# Interface mutations in a nanobody designed against lumazine synthase

The site on 6,7-dimethyl-8-ribityllumazine synthase poses a mixed chemical problem. A helix presents nonpolar side chains among glutamates and glutamines, and a neighboring loop adds further acidic groups. A binder, here a nanobody (VHH), has to cover the nonpolar surface while compensating the polar groups it removes from water.

Target sequence: MTRNIAIVCGEFHRDEVEQMLEFAQAEATAHDLEVTQVVWVPGSMETPLALQRLLENWEVDAAVALGIIEKGETGHGATMGYAVTDAVIRLQLETGKPIGLGIIGPGAEPEHIPPRIEPHARAAVAAVARMLE

Starting nanobody sequence: EVQLVESGGGVVQPGGSLRLSCAASGFTFSSHLMSWVRQAPGKGPEWVSSIFKISLATLYADSVKGRFTISRDNSKNTLYLQMNSLRPEDTALYYCARDVLFAASKPIEVSSQGTLVTVSS

In silico complex, binder last:
């Protein structure tokens, strides 16, 4: 029985997030998960609302969030990272649907991004696959 | 107009190898996920393999994993399928397709003539 997932992608560092999306789609296929919707949002601030809207659809069994949160000038990235993670945990508990978090950061330096693209994206989907079993 | 032209099929013995090519035109080849699909006599289309456009990540059906290798050359607008250790059950008409993944809820659409692979003693 194929389960349906939705993916939310933050546009910040678009080229890298597009690679993350490809790895996420590959991993979903490997776990017999169908990616039925992909939504792009300006950044991580918008991700929780997009996830909430997608998970209201009874046909969506789970979701994955992909994105990058760089180290900010004043620690703004770390604050956003914690707030987004808290919101995602709350959404899981409220909806009863797993959400895989494939966000690089907070605090990512540019050189830290490339080696994390594939593993973060795949791990987020793999976690959803295990929770849906 | 989108065109996909397959070549490289033929008749081989079990255990043999073939390399299929797919020449693409009429669209930006490098902007699409590309796939191989096959249709055996009397059966519906079966997804075989896909390769992504940016990461070049590859996927294979379990039935061909370890034997087939998908690749692409974006400078030549060409998709390839290297088929090794061929078996009689690999006999099929092989098509290339864009933007087709396994487990998609949509029917597989075939828009080309394909290239025939026959594996027989």
């Amino acid at each position: 029985m194929t389960r349906n997932i939705a993916i939310v992608c933050g546009e910040f560092h678009r080229d890298e997030v597009e690679q993350m999306l490809e790895f996420a789609q590959a991993e979903a296929t490997a776990h017999d998960l169908e990616v039925t919707q992909v939504v792009w949002v300006p950044g991580s601030m918008e991700t929780p609302l997009a996830l909430q809207r997608l998970l209201e659809n009874w046909e969506v069994d789970a979701a994955v969030a992909l994105g990058i949160i760089e180290k900010g000038e004043t620690g703004h990235g770390a604050t956003m990272g914690y707030a987004v993670t808290d919101a995602v945990i709350r959404l899981q508990l409220e909806t009863g649907k797993p959400i895989g978090l494939g966000i690089i950061g907070p605090g990512a330096e540019p050189e830290h991004i490339p080696p994390r693209i594939e593993p973060h994206a795949r791990a987020a989907v793999a976690a959803v696959a295990r929770m849906l079993e | 107009e989108v065109q996909l032209v397959e070549s490289g099929g033929g008749v081989v013995q079990p255990g043999g190898s073939l390399r299929l090519s797919c020449a693409a035109s009429g669209f930006t080849f490098s902007s699409h996920l590309m796939s191989w699909v096959r249709q055996a006599p009397g059966k519906g289309p079966e997804w075989v393999s896909s390769i992504f456009k940016i990461s070049l990540a590859t996927l294979y059906a379990d039935s061909v994993k370890g034997r087939f290798t998908i690749s692409r050359d974006n400078s030549k607008n060409t998709l390839y399928l290297q088929m090794n250790s061929l078996r009689p059950e690999d006999t099929a008409l092989y098509y290339c397709a864009r933007d087709v993944l396994f487990a998609a809820s949509k029917p597989i659409e075939v828009s080309s003539q394909g290239t025939l692979v026959t594996v027989s003693s």

All structures and binding effects described here are computed, and none is measured. Residues are numbered sequentially along each chain, without an antibody numbering scheme. Each variant is made from and compared with the parent sequence, meaning the best design up to that point.

Variant 1. The mutation A57I enlarges a nanobody alanine that rests against target F23. Predicted affinity rises, and I57 enters the parent sequence. The isoleucine reaches both F23 and A26 on the target helix, so wider nonpolar coverage is the likely benefit. Elsewhere, nanobody F102 gains contact with target D32, while nanobody S55 loses its packing against E22 and F23.

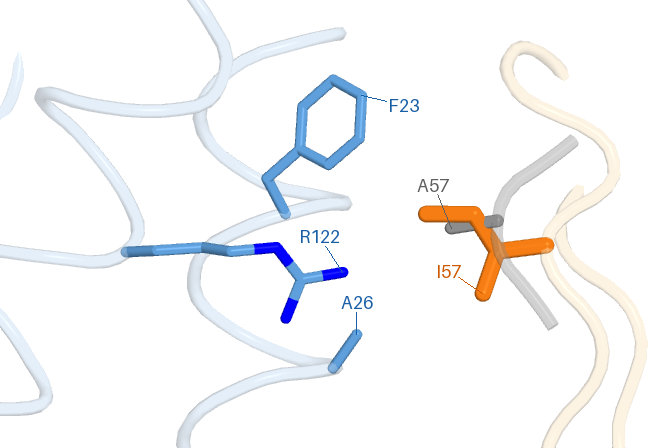
A57I is shown with the old side chain in gray, the new one in orange, and target F23, A26 and R122 in blue. Each close-up shows one of several predicted models, with close polar atoms joined by dashes; the discussion ignores those that don't recur across predictions.

Variant 2. F52T and A104Y are made together. Nanobody F52 lies across target E22, Q25 and A26, while A104 touches target T2 and hydrogen-bonds to E34 through its own backbone. The pair is predicted to be severely damaging. The variant cannot be placed reliably on the target, so its contacts are unknown. Loss of the ring at 52 or crowding at 104 could each contribute.

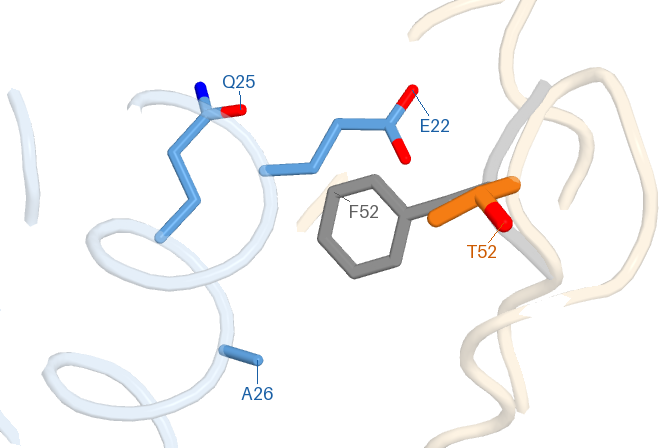
F52T is shown near target E22, Q25 and A26, with the variant superimposed on the parent's pose.

Variant 3. S55T adds a methyl group to a nanobody serine whose side chain and backbone both hydrogen-bond to target E22. The mutation is predicted to be advantageous and is carried forward. Threonine keeps those bonds and also packs against target Q19, E22 and F23. The methyl probably fills a small space beside the helix without displacing the hydroxyl.

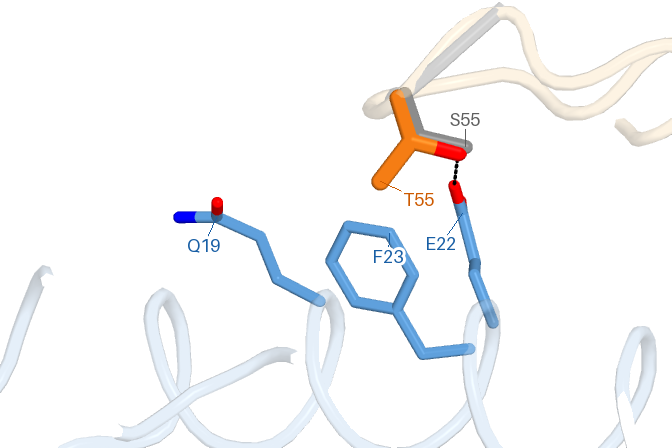
S55T is shown with target Q19, E22 and F23.

Variant 4. T55Y puts an aromatic ring in place of that threonine, which contacts target Q19, E22 and F23. Predicted affinity falls sharply, and T55 stays. No dependable binding geometry emerges. One plausible explanation is that tyrosine carries its hydroxyl too far from the backbone to serve target E22 as threonine does.

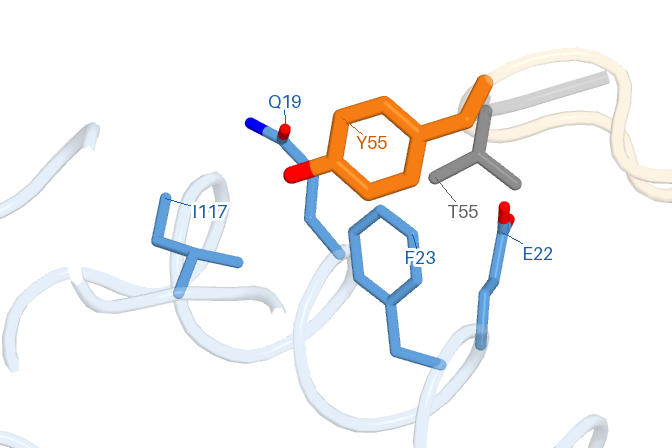
T55Y is overlaid on the parent's pose beside target Q19, E22, F23 and I117.

Variant 5. F102K and A103T alter adjacent residues in the nanobody's third complementarity-determining region (CDR3). In the parent sequence, F102 only grazes target T2 and E34, and A103 rests against E34. Predicted affinity is much higher, and both mutations are retained. K102 forms a salt bridge with target D32, and T103 hydrogen-bonds to E34. Giving these acidic groups a positive charge and a hydroxyl as partners likely explains the gain, although the share due to each mutation is unresolved.

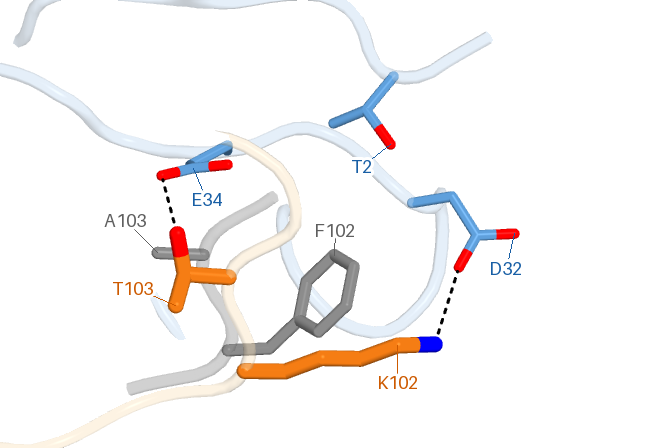
F102K and A103T are shown with target T2, D32 and E34.

Variant 6. F52N exchanges the nanobody ring that covers target E22, Q25 and A26 for a short amide. This is expected to hurt greatly, and F52 is kept. The modelled complex is too uncertain for contacts to be assigned. Because the mutation is made alone, the loss can be traced to position 52, where asparagine presumably offers too little nonpolar surface.

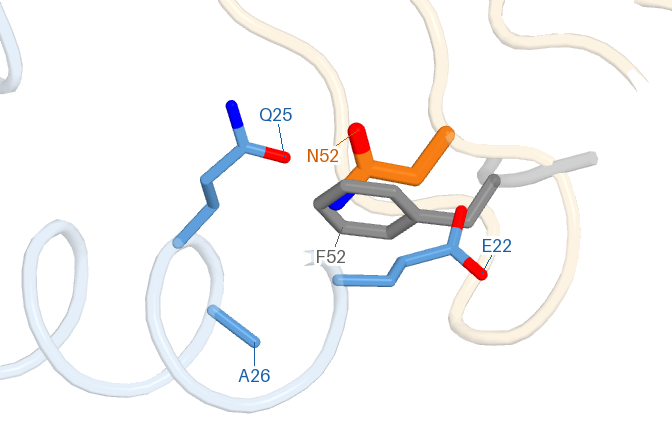
F52N is shown with target E22, Q25 and A26.

Variant 7. F52Q substitutes a longer amide for the same ring over target E22, Q25 and A26. Predicted affinity is far lower, leaving the parent sequence unchanged. Glutamine touches E22 and hydrogen-bonds to Q25, but the packing against Q25 and A26 is gone. A hydrogen bond that must compete with water seems a poor replacement for the broad face of phenylalanine.

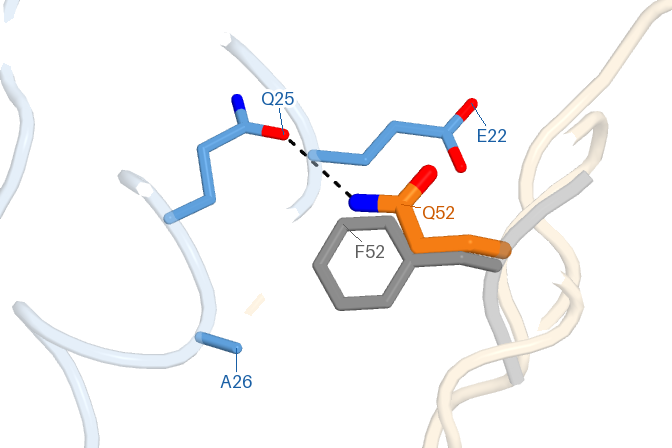
F52Q is drawn beside target E22, Q25 and A26.

Variant 8. A104N changes a CDR3 alanine whose contact in the current parent sequence is a backbone hydrogen bond to target E34. Predicted affinity falls, so alanine remains. Asparagine packs against target T2 and hydrogen-bonds to it, but the bond to E34 disappears. The larger side chain may draw the backbone away from a more useful interaction.

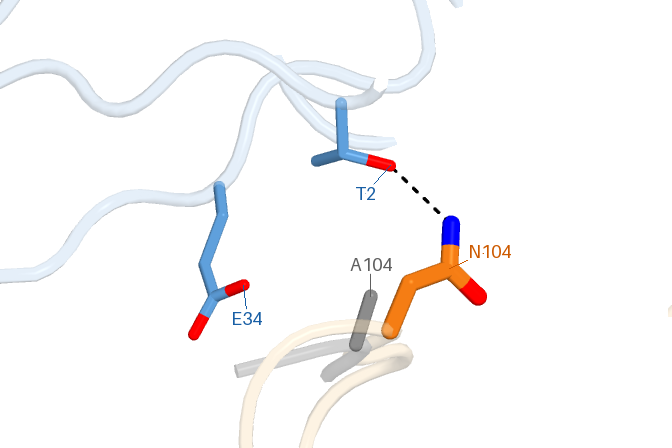
A104N is shown with target T2 and E34.

Variant 9. T55S returns to serine where the nanobody threonine packs against target Q19, E22 and F23 and hydrogen-bonds to E22. The reversion is predicted to be damaging and is not kept. Serine preserves the hydrogen bonds but loses the packing. This mirrors variant 3 and supports a contribution from the methyl group, whichever of the two CDR3 sequences is present.

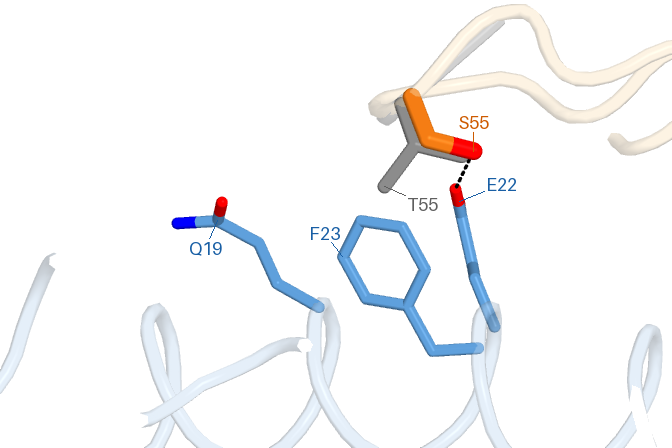
T55S is shown with target Q19, E22 and F23.

Variant 10. I54F replaces a nanobody isoleucine that lies against target E18, Q19 and E22 and bonds to E22 through its backbone. Predicted affinity is lower, and I54 is retained. Phenylalanine touches the same residues and keeps the backbone hydrogen bond, so the contacts do not explain the difference.

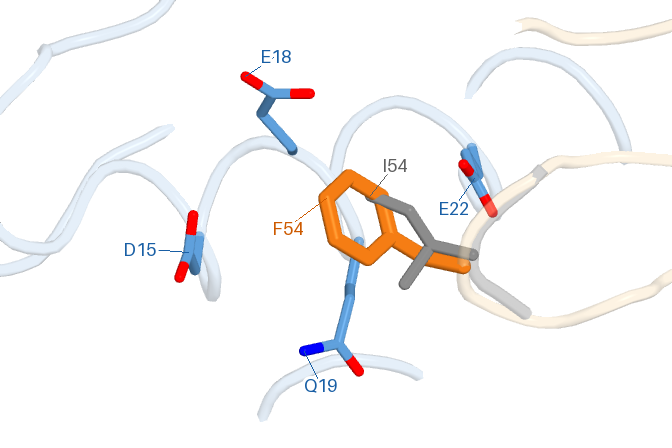
I54F is shown with target D15, E18, Q19 and E22.

Variant 11. T55Y is now made in a parent sequence containing K102 and T103, with T55 still contacting target Q19, E22 and F23. Predicted affinity falls steeply, and the variant is set aside. Tyrosine keeps the packing and the backbone bond to E22, but its side chain hydrogen-bonds to Q19 instead of E22. Nanobody K53 gains a backbone bond to E22, and T103 now touches target D32 and bonds to the backbone of target L33. Meanwhile, nanobody L101 loses target Q25, and T103 and A104 lose their bonds to E34. These distant changes suggest that accommodating the ring shifts the nanobody on the site.

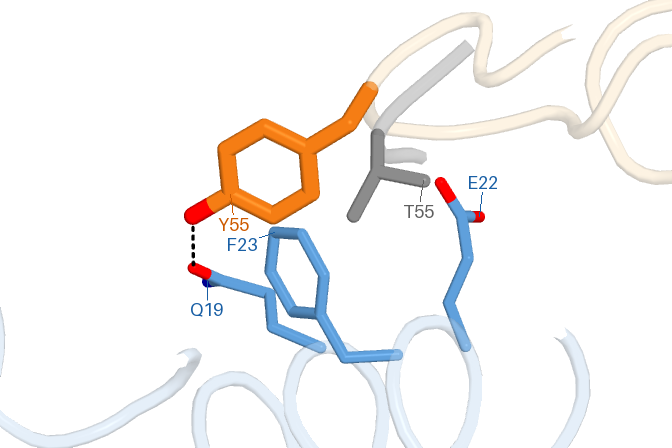
T55Y is drawn beside target Q19, E22 and F23.

Variant 12. T55L places a purely nonpolar side chain where nanobody T55 hydrogen-bonds to target E22 and fits against Q19, E22 and F23. The mutation is predicted to be strongly damaging, so threonine stays. No reliable pose is obtained. Leucine is larger and has no hydroxyl, and together with the serine and tyrosine results this suggests that the position needs a compact hydrogen-bond donor.

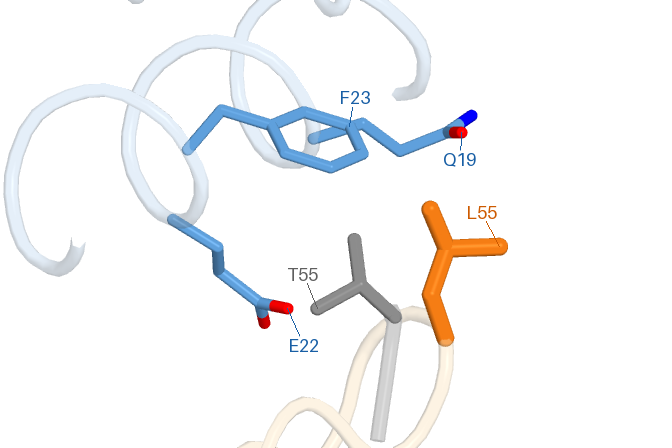
T55L is superimposed on the parent's pose near target Q19, E22 and F23.

Variant 13. I54H introduces a polar ring where the nanobody isoleucine meets target E18, Q19 and E22. The change is expected to hurt and is not carried forward. Histidine gains a hydrogen bond to E18 and keeps the packing against E18 and E22 and the backbone bond, but it no longer touches Q19. Since phenylalanine also fares worse, a branched aliphatic shape may suit this surface better than a flat ring.

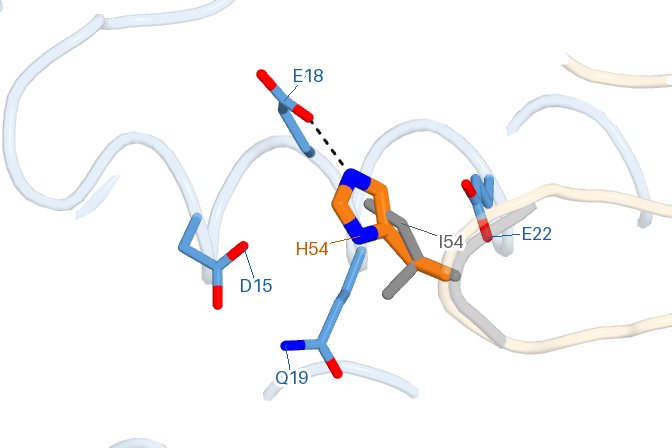
I54H is shown with target D15, E18, Q19 and E22.

Variant 14. S105G removes the side chain of a CDR3 serine that hydrogen-bonds to target E34 through both hydroxyl and backbone. Predicted affinity is lower, and S105 remains. Glycine makes no persistent contact with the target. Nanobody A104 also loses its bond to E34, and K53 loses a salt bridge with target E18, although K102 gains contact with target T29. The missing hydroxyl and a more flexible backbone probably loosen the loop's hold on E34.

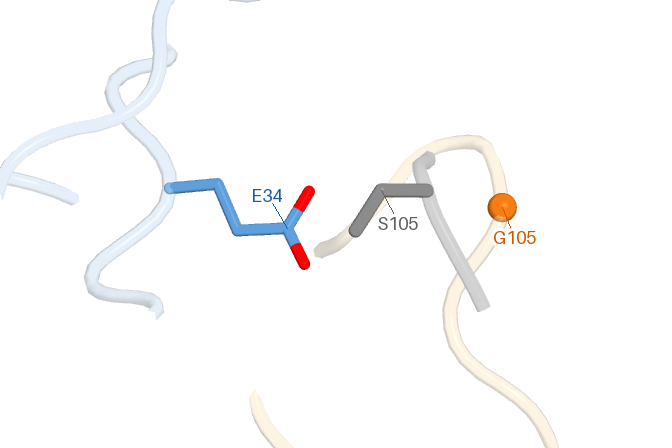
S105G is shown with target E34.

Variant 15. F52T is combined with A104K, changing both the nanobody ring over target E22, Q25 and A26 and the alanine whose backbone bonds to target E34. Predicted affinity is much lower, and neither mutation is kept. T52 touches and hydrogen-bonds to E22 only, while K104 bonds to target T2 and keeps the backbone bond to E34. Nanobody K53 gains a backbone bond to E22 and I57 gains packing there, whereas T55 stops packing against E22 and L59 leaves target T29. The mutations are not separated here, but variants 6 and 7 make loss of the ring a likely contributor.

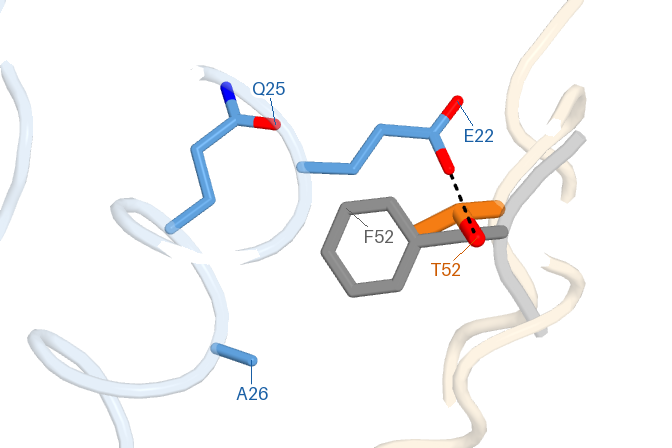
F52T is drawn beside target E22, Q25 and A26.

Variant 16. I57L and L101E change two aliphatic nanobody residues, with I57 lying against target F23 and A26 and L101 against target Q25. Together they are expected to hurt severely, and the parent sequence stands. L57 only brushes target F23, A26 and R122, and E101 has little contact with Q25. The salt bridge from nanobody K53 to E18 is lost, as are the bonds from T103 and A104 to E34, although K102 now packs against T29 and T103 against E34. Altered branching at 57 may fit poorly, and the acidic site may repel E101, but neither effect is isolated.

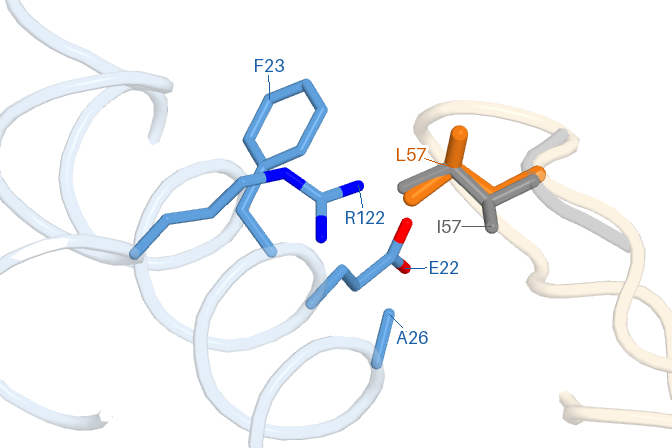
I57L is shown with target E22, F23, A26 and R122.

Variant 17. L59G removes the nanobody side chain that covers target A26 and T29. Predicted affinity falls by a large margin, and L59 is kept. Glycine has no stable contact with the target. Nanobody W47 now touches T29 and T103 packs against E34, while K53 loses its salt bridge with E18. The new contacts apparently cannot replace leucine's nonpolar coverage of this end of the helix.

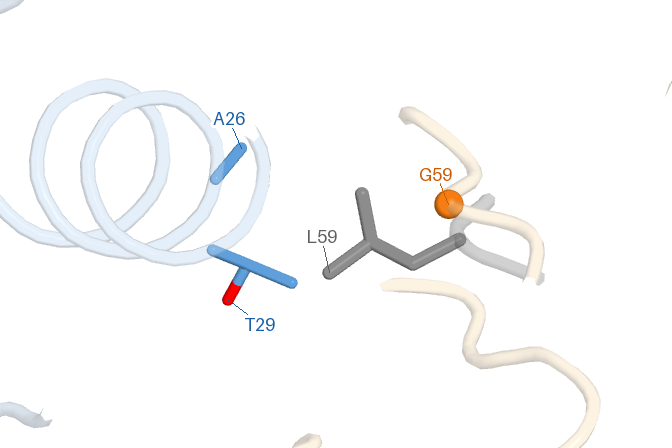
L59G is shown with target A26 and T29.

The best design in the series is variant 5, which carries A57I, S55T, F102K and A103T. Its predicted affinity is much higher than that of the starting nanobody, and its interface is modelled with confidence.

Final nanobody sequence: EVQLVESGGGVVQPGGSLRLSCAASGFTFSSHLMSWVRQAPGKGPEWVSSIFKITLITLYADSVKGRFTISRDNSKNTLYLQMNSLRPEDTALYYCARDVLKTASKPIEVSSQGTLVTVSS

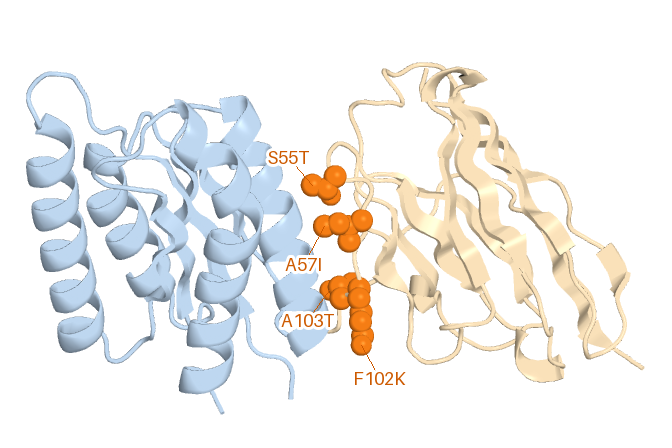
The final complex is shown with the target in pale blue, the nanobody in pale orange, and the side chains that differ from the start as orange spheres.

Along the target helix, the predictions favor closely fitted, mostly nonpolar side chains. The nanobody supplies an aromatic F52 over target E22, Q25 and A26, a branched I54 against E18, Q19 and E22, I57 on F23 and A26, and L59 on A26 and T29. At position 55 they favor threonine, which combines a hydroxyl for target E22 with a methyl for packing. Nanobody L101 adds contact with Q25 and K53 pairs with E18, although neither is varied alone.

At the acidic target loop, the predictions favor a positive charge and hydrogen-bond donors. Nanobody K102 and T103, assessed as a pair, engage target D32 and E34, while the backbone of a small A104 and both the backbone and hydroxyl of S105 also hold E34.

The predictions disfavor smaller polar residues at nanobody position 52, rings at 54, bulky residues at 55, asparagine at 104, and glycine at 59 or 105. They also argue against adding a hydrogen bond at the expense of existing packing or of the bonds to target E22 and E34.